# Nanobody substitutions at the surface of a stress-response A/B barrel protein

The target, a bacterial stress-response A/B barrel domain-containing protein: MLKHIVMWKLKEFAEGKTKAENALIMKESLERLVGIVPEIISLQVGINEKESDMAYDAVLISTFADAEALARYKVHPEHVKVSDYCKKIRESRTFVDFTE

The starting binder, a 125-residue nanobody: QVQLVESGGGLVQPGGSLRLSCAASGFTFGEYEMNWVRQPPGKGLEWVSDIGSFGIFTTYADSVEGRFTIIRDNDKKMVYLQMTSLKTEDTAVYYCARGEFVYEGGLLRKVLTYEGQGTQVTVSS

Predicted complex (target, then binder):
């Protein structure tokens, strides 16, 4: 199975909301895709609880059958809506994909 | 002490419109997703739509997409379902439900809380 791990640093203010508010919106909108996007085997969004110069603000931990399933997830219309929102609120994004 | 009160149902002709309302109290409304579900005659509950806690993201069952719109007003603690192009198959008791995600063994599961008596929608000639 393929693990898709993404971390974001969020802007302090974006889309009329604070970083804390946007982190909650990001978490909710991504987790709502479970049951909507059939390619998702599992998905969890964590929000950083401890401020630190080295800390990112949020993490996605997700599982897909393979790279083809991940590709179908990325283009799913409901995911595209969430991805477009994430692009507006993030300062930076990094990821790791690996097979277990 | 969650309270959800549905209203706005009635008898309409096919092709007609109705707007359902749900008044919420007894919880921090803006922290929860809200849902509409329905129970057609002689059948079980059928999920209709949801709206995220900030009112930004919505999702619809295939059978209603393009015809129904879910809306929330967090200041008034209200959820609405604007229904258009109604069909006889839309006949049901409609309930609003508070939603939340729960982790069980590393898997998300959506949990719905129902407290109201629902509102009857009847689509008939």
């Amino acid at each position: 199975m393929l693990k898709h791990i993404v971390m974001w640093k969020l802007k302090e203010f974006a889309e009329g909301k604070t970083k804390a508010e946007n982190a909650l919106i990001m978490k909710e909108s991504l987790e709502r895709l479970v049951g909507i996007v059939p390619e998702i085997i599992s998905l969890q969004v964590g929000i950083n609880e401890k401020e630190s110069d080295m800390a990112y603000d949020a993490v996605l931990i997700s599982t897909f059958a393979d790279a083809e399933a991940l590709a179908r997830y990325k283009v799913h219309p409901e995911h595209v809506k969430v991805s477009d929102y994430c692009k507006k609120i993030r300062e930076s994004r990094t990821f790791v994909d690996f097979t277990e | 002490q969650v309270q959800l009160v549905e209203s706005g149902g009635g008898l309409v002709q096919p092709g007609g419109s109705l707007r359902l309302s749900c008044a919420a109290s007894g919880f921090t409304f803006g922290e929860y997703e809200m849902n509409w579900v329905r129970q057609p005659p002689g059948k079980g509950l059928e999920w209709v739509s949801d709206i995220g806690s900030f009112g930004i993201f919505t999702t619809y069952a295939d059978s209603v997409e393009g015809r129904f719109t879910i809306i929330r007003d967090n200041d008034k603690k209200m959820v609405y379902l604007q229904m258009t192009s109604l069909k006889t198959e839309d006949t049901a008791v409609y309930y609003c439900a508070r939603g939340e995600f729960v982790y069980e063994g590393g898997l998300l599961r959506k949990v719905l809380t129902y407290e109201g008596q629902g509102t009857q929608v009847t689509v008939s000639s």

The site is mostly helical. Target Ile25, Val82 and Tyr85 form a hydrophobic patch near the charged Glu28, Glu31 and Arg32, and a strand contributes Ser42 and Gln44. Residues are numbered sequentially along each chain, not by an antibody scheme. All structures and binding effects described here are computed, not measured. The starting binder is the first baseline.

## The hydrophobic patch and the strand

Trial 1 changes binder phenylalanine 57 to isoleucine and tyrosine 103 to glutamine. Phe57 lies among target Ile25, Ser29, Lys81, Val82 and Tyr85, while Tyr103 hydrogen-bonds to Glu31 and rests against Gln44. The predicted effect on binding, judged against the baseline, is a large reduction. The complex cannot be modelled reliably, and the loss of either ring could be responsible.

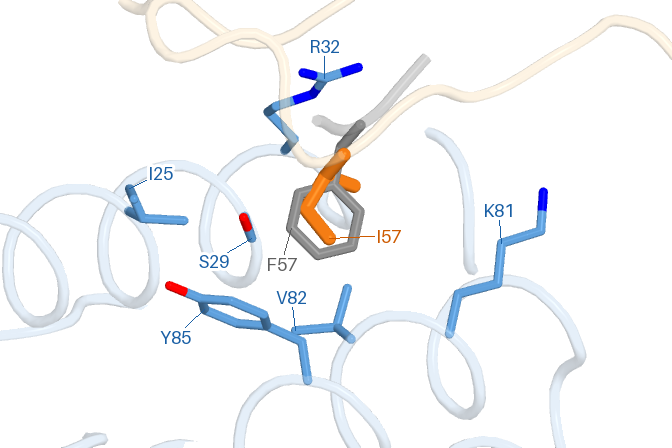
Phenylalanine 57 to isoleucine, with the old side chain gray, the new one orange, and target residues including Ile25, Val82 and Tyr85 blue. Each close-up shows one of several predicted models, with close polar atoms joined by dashes; some don't hold up in repeat predictions, and the text doesn't count them.

Trial 2 changes glycine 52 to histidine and phenylalanine 57 to glutamate. Gly52 only grazes target Glu28 and Arg32, and Phe57 occupies the hydrophobic patch. The pair is predicted to be a large setback. No dependable binding geometry emerges. Burying a carboxylate is probably costly, and histidine may not fit the space left by glycine.

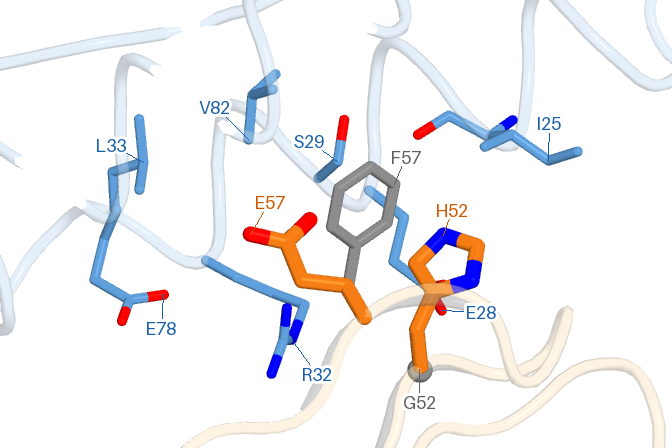
Phenylalanine 57 to glutamate and glycine 52 to histidine, overlaid on the baseline pose near target Ile25, Glu28, Arg32 and Val82.

Trial 3 changes tyrosine 103 to glutamate and glycine 106 to asparagine. Tyr103 meets target Glu31 and Gln44, and Gly106 brushes Ser42. Computed binding goes down. Glu103 hydrogen-bonds to Gln44, while Asn106 stays marginal. The new bond may not compensate for the lost ring packing and Glu31 bond.

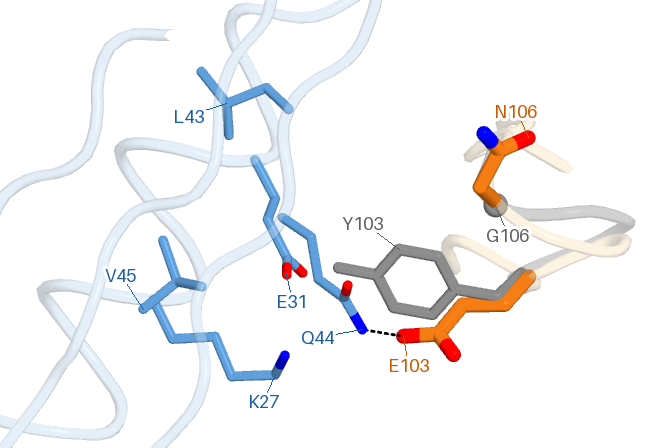
Tyrosine 103 to glutamate and glycine 106 to asparagine, with target Lys27, Glu31 and Gln44.

Trial 4 changes isoleucine 56 to lysine and phenylalanine 57 to tyrosine. Both original residues touch target Ile25 in the hydrophobic patch. In summary, the prediction is a large setback. The variant has no reliable placement. The patch may tolerate a charge or an added hydroxyl poorly, but the two effects are not separated.

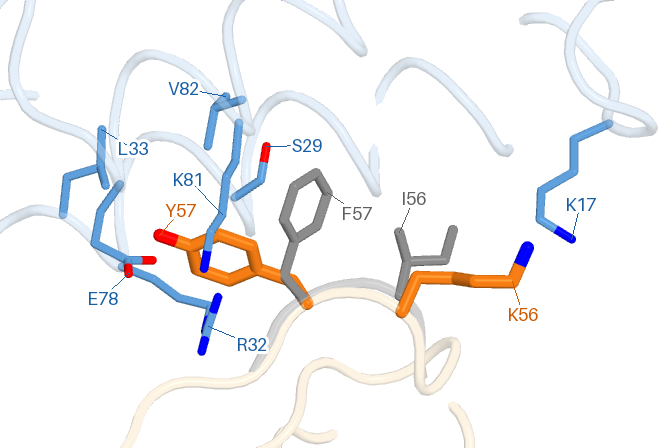
Phenylalanine 57 to tyrosine and isoleucine 56 to lysine, overlaid on the baseline pose near target Ser29, Lys81 and Val82.

## Around target Glu28 and Arg32

Trial 5 changes glutamate 33 to glutamine and serine 53 to histidine. Glu33 forms a salt bridge with target Arg32 but lies against the like-charged Glu28, to which Ser53 hydrogen-bonds. The variant loses predicted affinity. His53 keeps the Glu28 bonds, but Gln33 scarcely reaches either target residue, and binder Phe54 loses target Leu24. Looser packing and the missing salt bridge may outweigh the relief of repulsion.

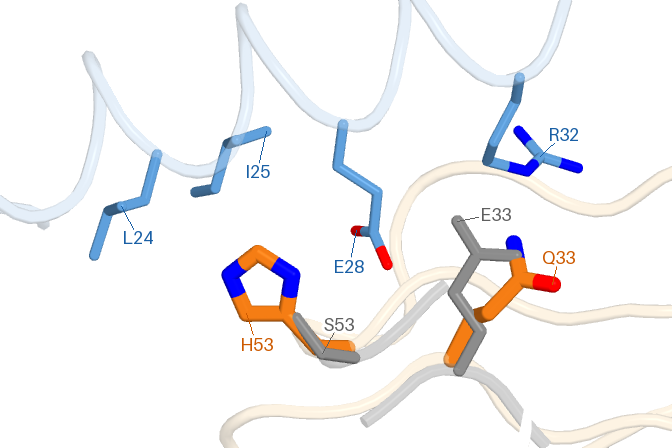
Serine 53 to histidine and glutamate 33 to glutamine, with target Leu24, Ile25, Glu28 and Arg32.

Trial 6 changes glutamate 33 to isoleucine and lysine 110 to arginine. Glu33 contacts target Glu28 and Arg32, whereas Lys110 has no lasting partner. With both introduced, the computed verdict is improvement, and this becomes the baseline. Ile33 retains the packing without a negative charge beside Glu28. Arg110 hydrogen-bonds to the Arg32 backbone despite their like charges, and binder Thr59 gains a bond to target Glu78. Either substitution could supply the benefit.

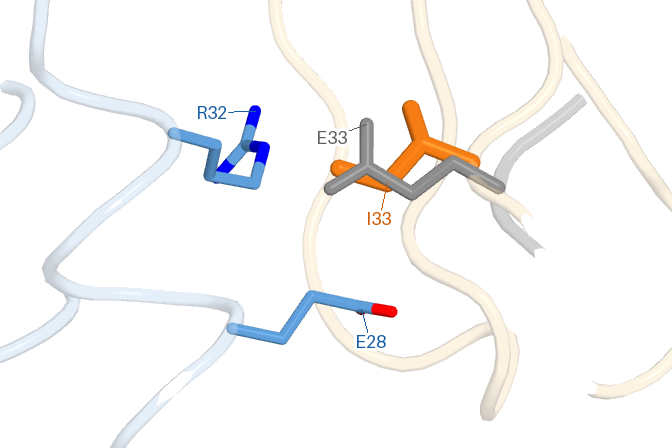
Glutamate 33 to isoleucine, with target Glu28 and Arg32.

Trial 7 changes isoleucine 56 to valine and threonine 59 to histidine. Ile56 touches target Ile25, while Thr59 hydrogen-bonds to Arg32 and Glu78 and touches Ile36. The modelled effect on binding is an improvement, and both substitutions are carried forward. Val56 reaches Tyr85 as well as Ile25, and His59 lies against Arg32 and Ile36. Binder Arg110 trades its backbone bond for packing against Arg32. A better fit may offset the lost hydrogen bonds.

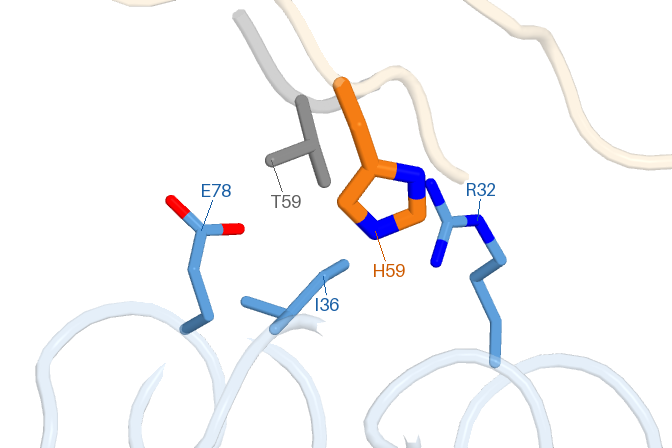
Threonine 59 to histidine, with target Arg32, Ile36 and Glu78.

Trial 8 changes tyrosine 103 to tryptophan and arginine 110 to glutamate. In this baseline Tyr103 hydrogen-bonds to target Gln44, and Arg110 lies against Arg32. The pair is expected to be a setback. Glu110 forms a salt bridge with Arg32, while Trp103 touches Gln44 without bonding to it. The new charge pair apparently fails to repay what is lost.

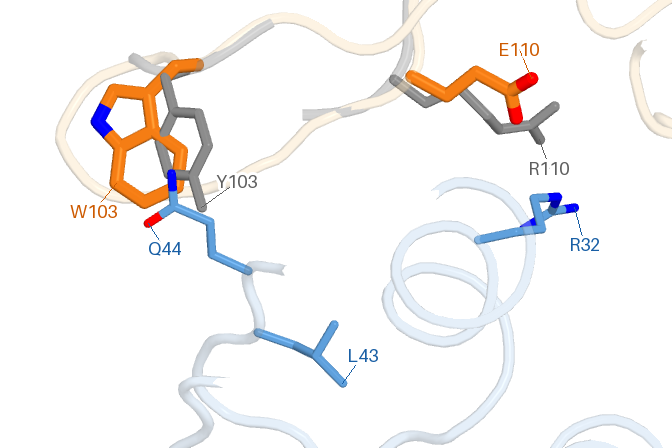
Tyrosine 103 to tryptophan and arginine 110 to glutamate, with target Arg32, Leu43 and Gln44.

## The binder segment over the helices

Trial 9 changes serine 53 to asparagine and phenylalanine 57 to isoleucine. Ser53 bonds to target Glu28, and Phe57 spans the patch from Ile25 to Tyr85. Predicted binding goes down sharply. No trustworthy complex is obtained. As in trial 1, a branched aliphatic side chain may be a poor replacement for the flat ring.

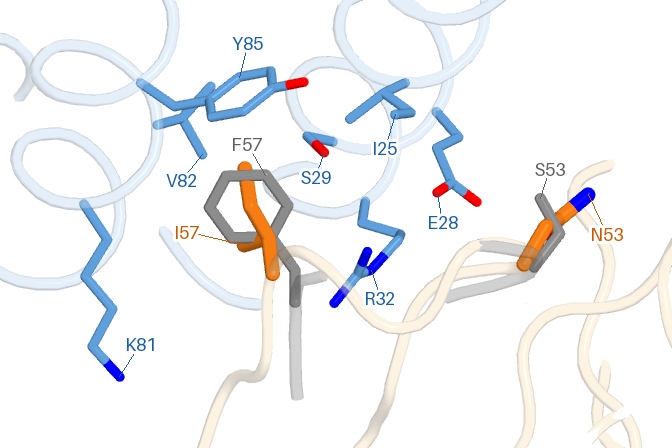
Phenylalanine 57 to isoleucine and serine 53 to asparagine, with target Ile25, Glu28, Val82 and Tyr85.

Trial 10 changes serine 53 to asparagine and phenylalanine 57 to methionine, at the same contacts with target Glu28 and the patch. The computed summary is a large setback. The binding geometry is again uncertain. A flexible hydrophobic chain may not replace the ring either, although Asn53 could contribute in both trials.

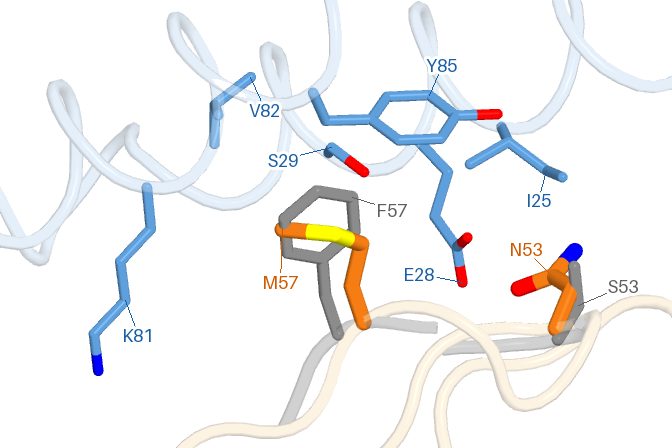
Phenylalanine 57 to methionine and serine 53 to asparagine, with target Ile25, Glu28, Val82 and Tyr85.

Trial 11 changes valine 56 to lysine and histidine 59 to glutamate. Val56 touches target Ile25 and Tyr85, and His59 touches Arg32 and Ile36. The variant loses much of its predicted affinity. It cannot be positioned with confidence. Lysine would put a charge on the hydrophobic patch, as in trial 4, and glutamate might repel target Glu78.

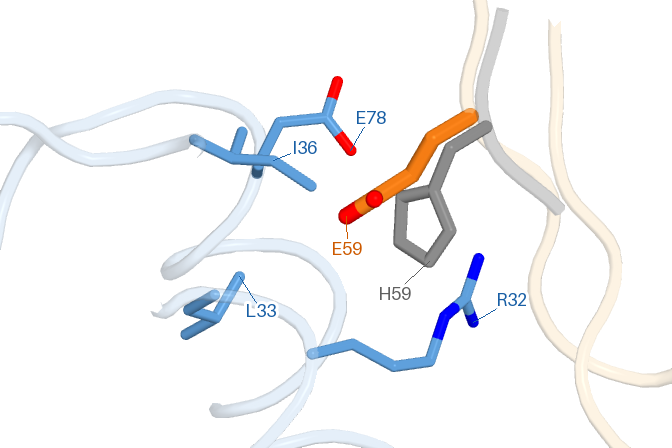
Histidine 59 to glutamate, with target Arg32, Leu33, Ile36 and Glu78.

## The charged helix face and its flanks

Trial 12 changes isoleucine 33 to asparagine and leucine 108 to tryptophan. Ile33 rests on target Glu28, and Leu108 on Glu31. With these introduced, the predicted verdict is severe impairment. Asn33 hardly meets Glu28, Trp108 contacts Val34 instead of Glu31, and binder Phe57, His59 and Phe101 all lose some packing. The bulky indole may unsettle the wider interface.

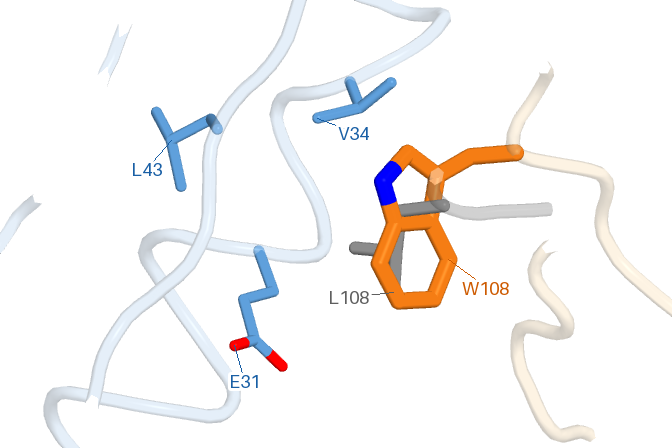
Leucine 108 to tryptophan, with target Glu31, Val34 and Leu43.

Trial 13 changes histidine 59 to threonine and arginine 110 to phenylalanine. Both original residues lie against target Arg32, and His59 also touches Ile36. The computed effect on binding is about neutral, so the baseline stands. Thr59 contacts Ile36 and Glu78, while Phe110 takes over the packing against Arg32. This suggests that position 110 need not be charged.

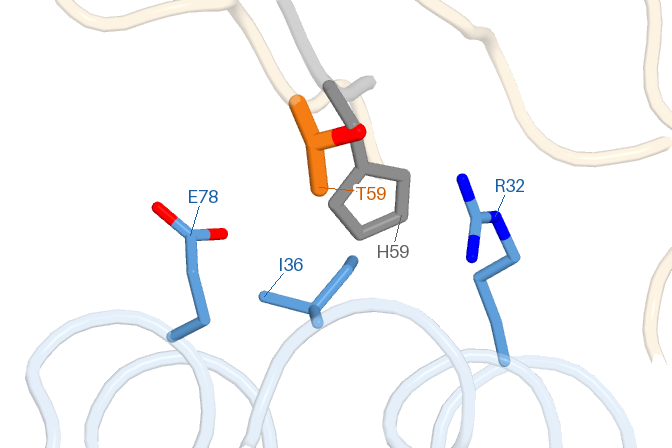
Histidine 59 to threonine, with target Arg32, Ile36 and Glu78.

Trial 14 changes histidine 59 to threonine and tyrosine 103 to glutamine. His59 touches target Arg32 and Ile36, and Tyr103 engages Gln44. The modelled result is a large setback. Thr59 hydrogen-bonds to Arg32 and Glu78, but Gln103 holds no stable contact, and binder Arg110 loses its packing against Arg32. Since Thr59 is tolerated in trial 13, removal of the tyrosine is the likelier cause.

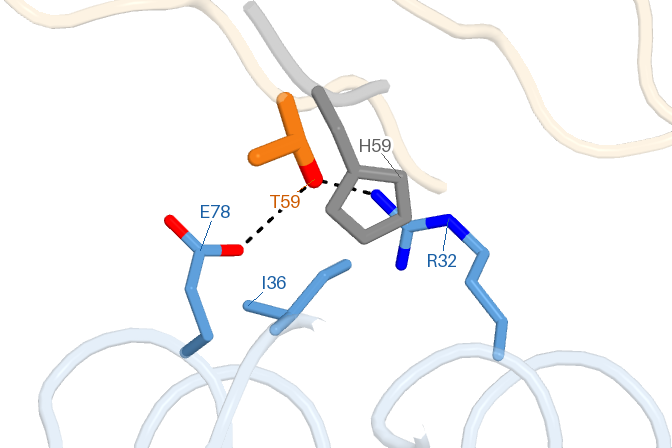
Histidine 59 to threonine, beside target Arg32, Ile36 and Glu78.

Trial 15 changes phenylalanine 54 to asparagine and phenylalanine 101 to histidine. Phe54 covers target Lys17, Glu21, Leu24 and Ile25, and Phe101 covers Glu31 and Arg32. Computed binding goes down steeply. Asn54 retains only Ile25, and His101 only Glu31. The smaller, more polar side chains probably bury less surface.

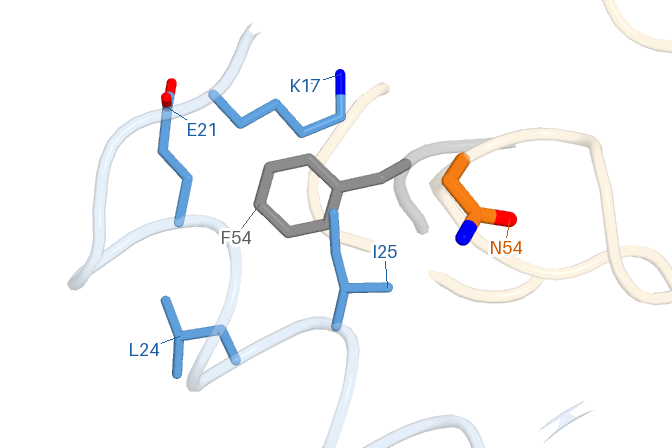
Phenylalanine 54 to asparagine, with target Lys17, Glu21, Leu24 and Ile25.

Trial 16 changes phenylalanine 57 to asparagine and leucine 108 to phenylalanine. Phe57 fills the hydrophobic patch, and Leu108 touches target Glu31. Overall, the prediction is a large setback. No reliable arrangement is found. A small amide probably leaves the patch poorly covered, and extra bulk at 108 may add to the cost.

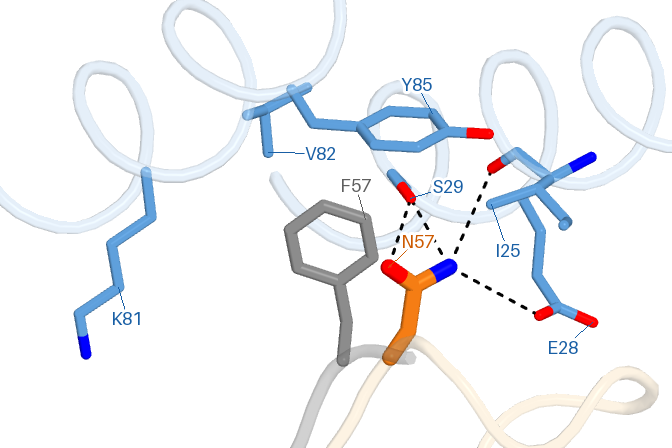
Phenylalanine 57 to asparagine, with target Ile25, Ser29, Val82 and Tyr85.

## Toward target Gln44

Trial 17 changes isoleucine 33 to asparagine and tyrosine 103 to leucine. Ile33 contacts target Glu28, while Tyr103 both packs and hydrogen-bonds with Gln44. The variant loses modelled affinity. Asn33 makes a backbone hydrogen bond with Glu28, and Leu103 only skims Gln44. Reduced packing at both positions is a plausible cause.

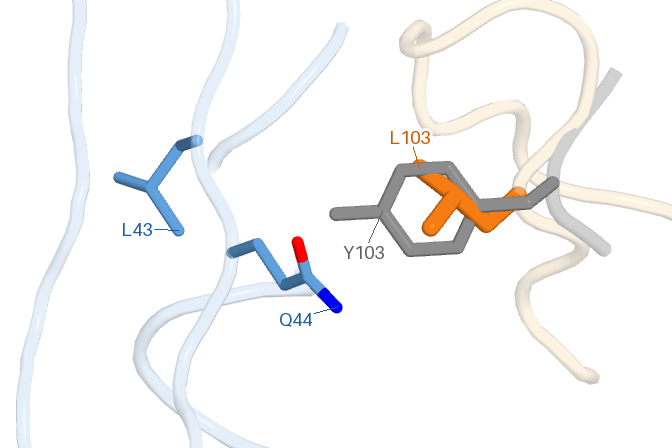
Tyrosine 103 to leucine, with target Leu43 and Gln44.

Trial 18 changes leucine 108 to isoleucine and valine 111 to isoleucine. Leu108 touches target Glu31, and Val111 has no persistent target contact. With both introduced, the computed verdict is improvement, and both are kept. Ile108 reaches Gln44 as well as Glu31, while Ile111 remains unengaged. Binder Thr58 and His59 gain hydrogen bonds to target Lys81 and Arg32, respectively, and Tyr103 shifts to Glu31. The altered branching at 108 may improve the fit, although an indirect effect of Ile111 is possible.

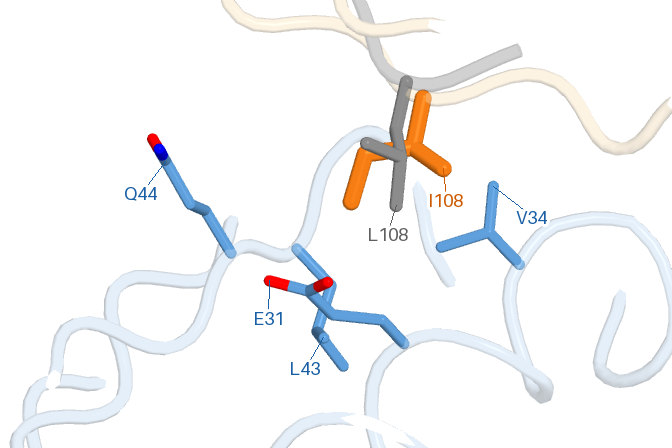
Leucine 108 to isoleucine, with target Glu31, Val34, Leu43 and Gln44.

## The interface as a whole

The best design overall comes from trial 18: QVQLVESGGGLVQPGGSLRLSCAASGFTFGEYIMNWVRQPPGKGLEWVSDIGSFGVFTHYADSVEGRFTIIRDNDKKMVYLQMTSLKTEDTAVYYCARGEFVYEGGLIRRILTYEGQGTQVTVSS

It differs from the start by Ile33, Val56, His59, Ile108, Arg110 and Ile111. Its interface is modelled with confidence, and its predicted binding is far better than that of the starting binder.

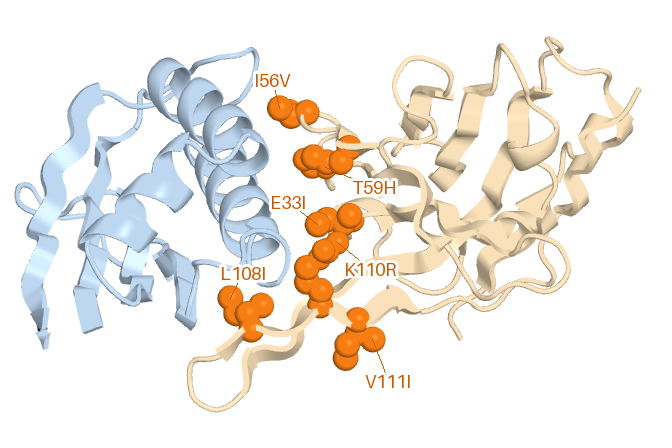
The final complex, with the target pale blue, the binder pale orange and the side chains that differ from the start as orange spheres.

The predictions favor aromatic side chains at binder positions 54, 57, 101 and 103: Phe54 and Phe57 around target Ile25, Phe101 over Glu31 and Arg32, and a hydrogen-bonding Tyr103 near Glu31 and Gln44. They also favor compact, branched hydrophobic residues at 33, 56 and 108, even beside target glutamates. Polar anchoring comes from binder Asp50, which forms a salt bridge with target Arg32 and is never varied, and from Ser53, which hydrogen-bonds to Glu28. Positions 59 and 110 allow more choice, with histidine and arginine faring about as well as threonine and phenylalanine.

The predictions disfavor replacing Phe57 or Tyr103, and likewise disfavor variants with lysine at 56, glutamate at 59, an amide at 33 or a large ring at 108. Because every trial pairs substitutions, these preferences remain inferences. Together they suggest that this target rewards close packing more consistently than an added hydrogen bond or salt bridge.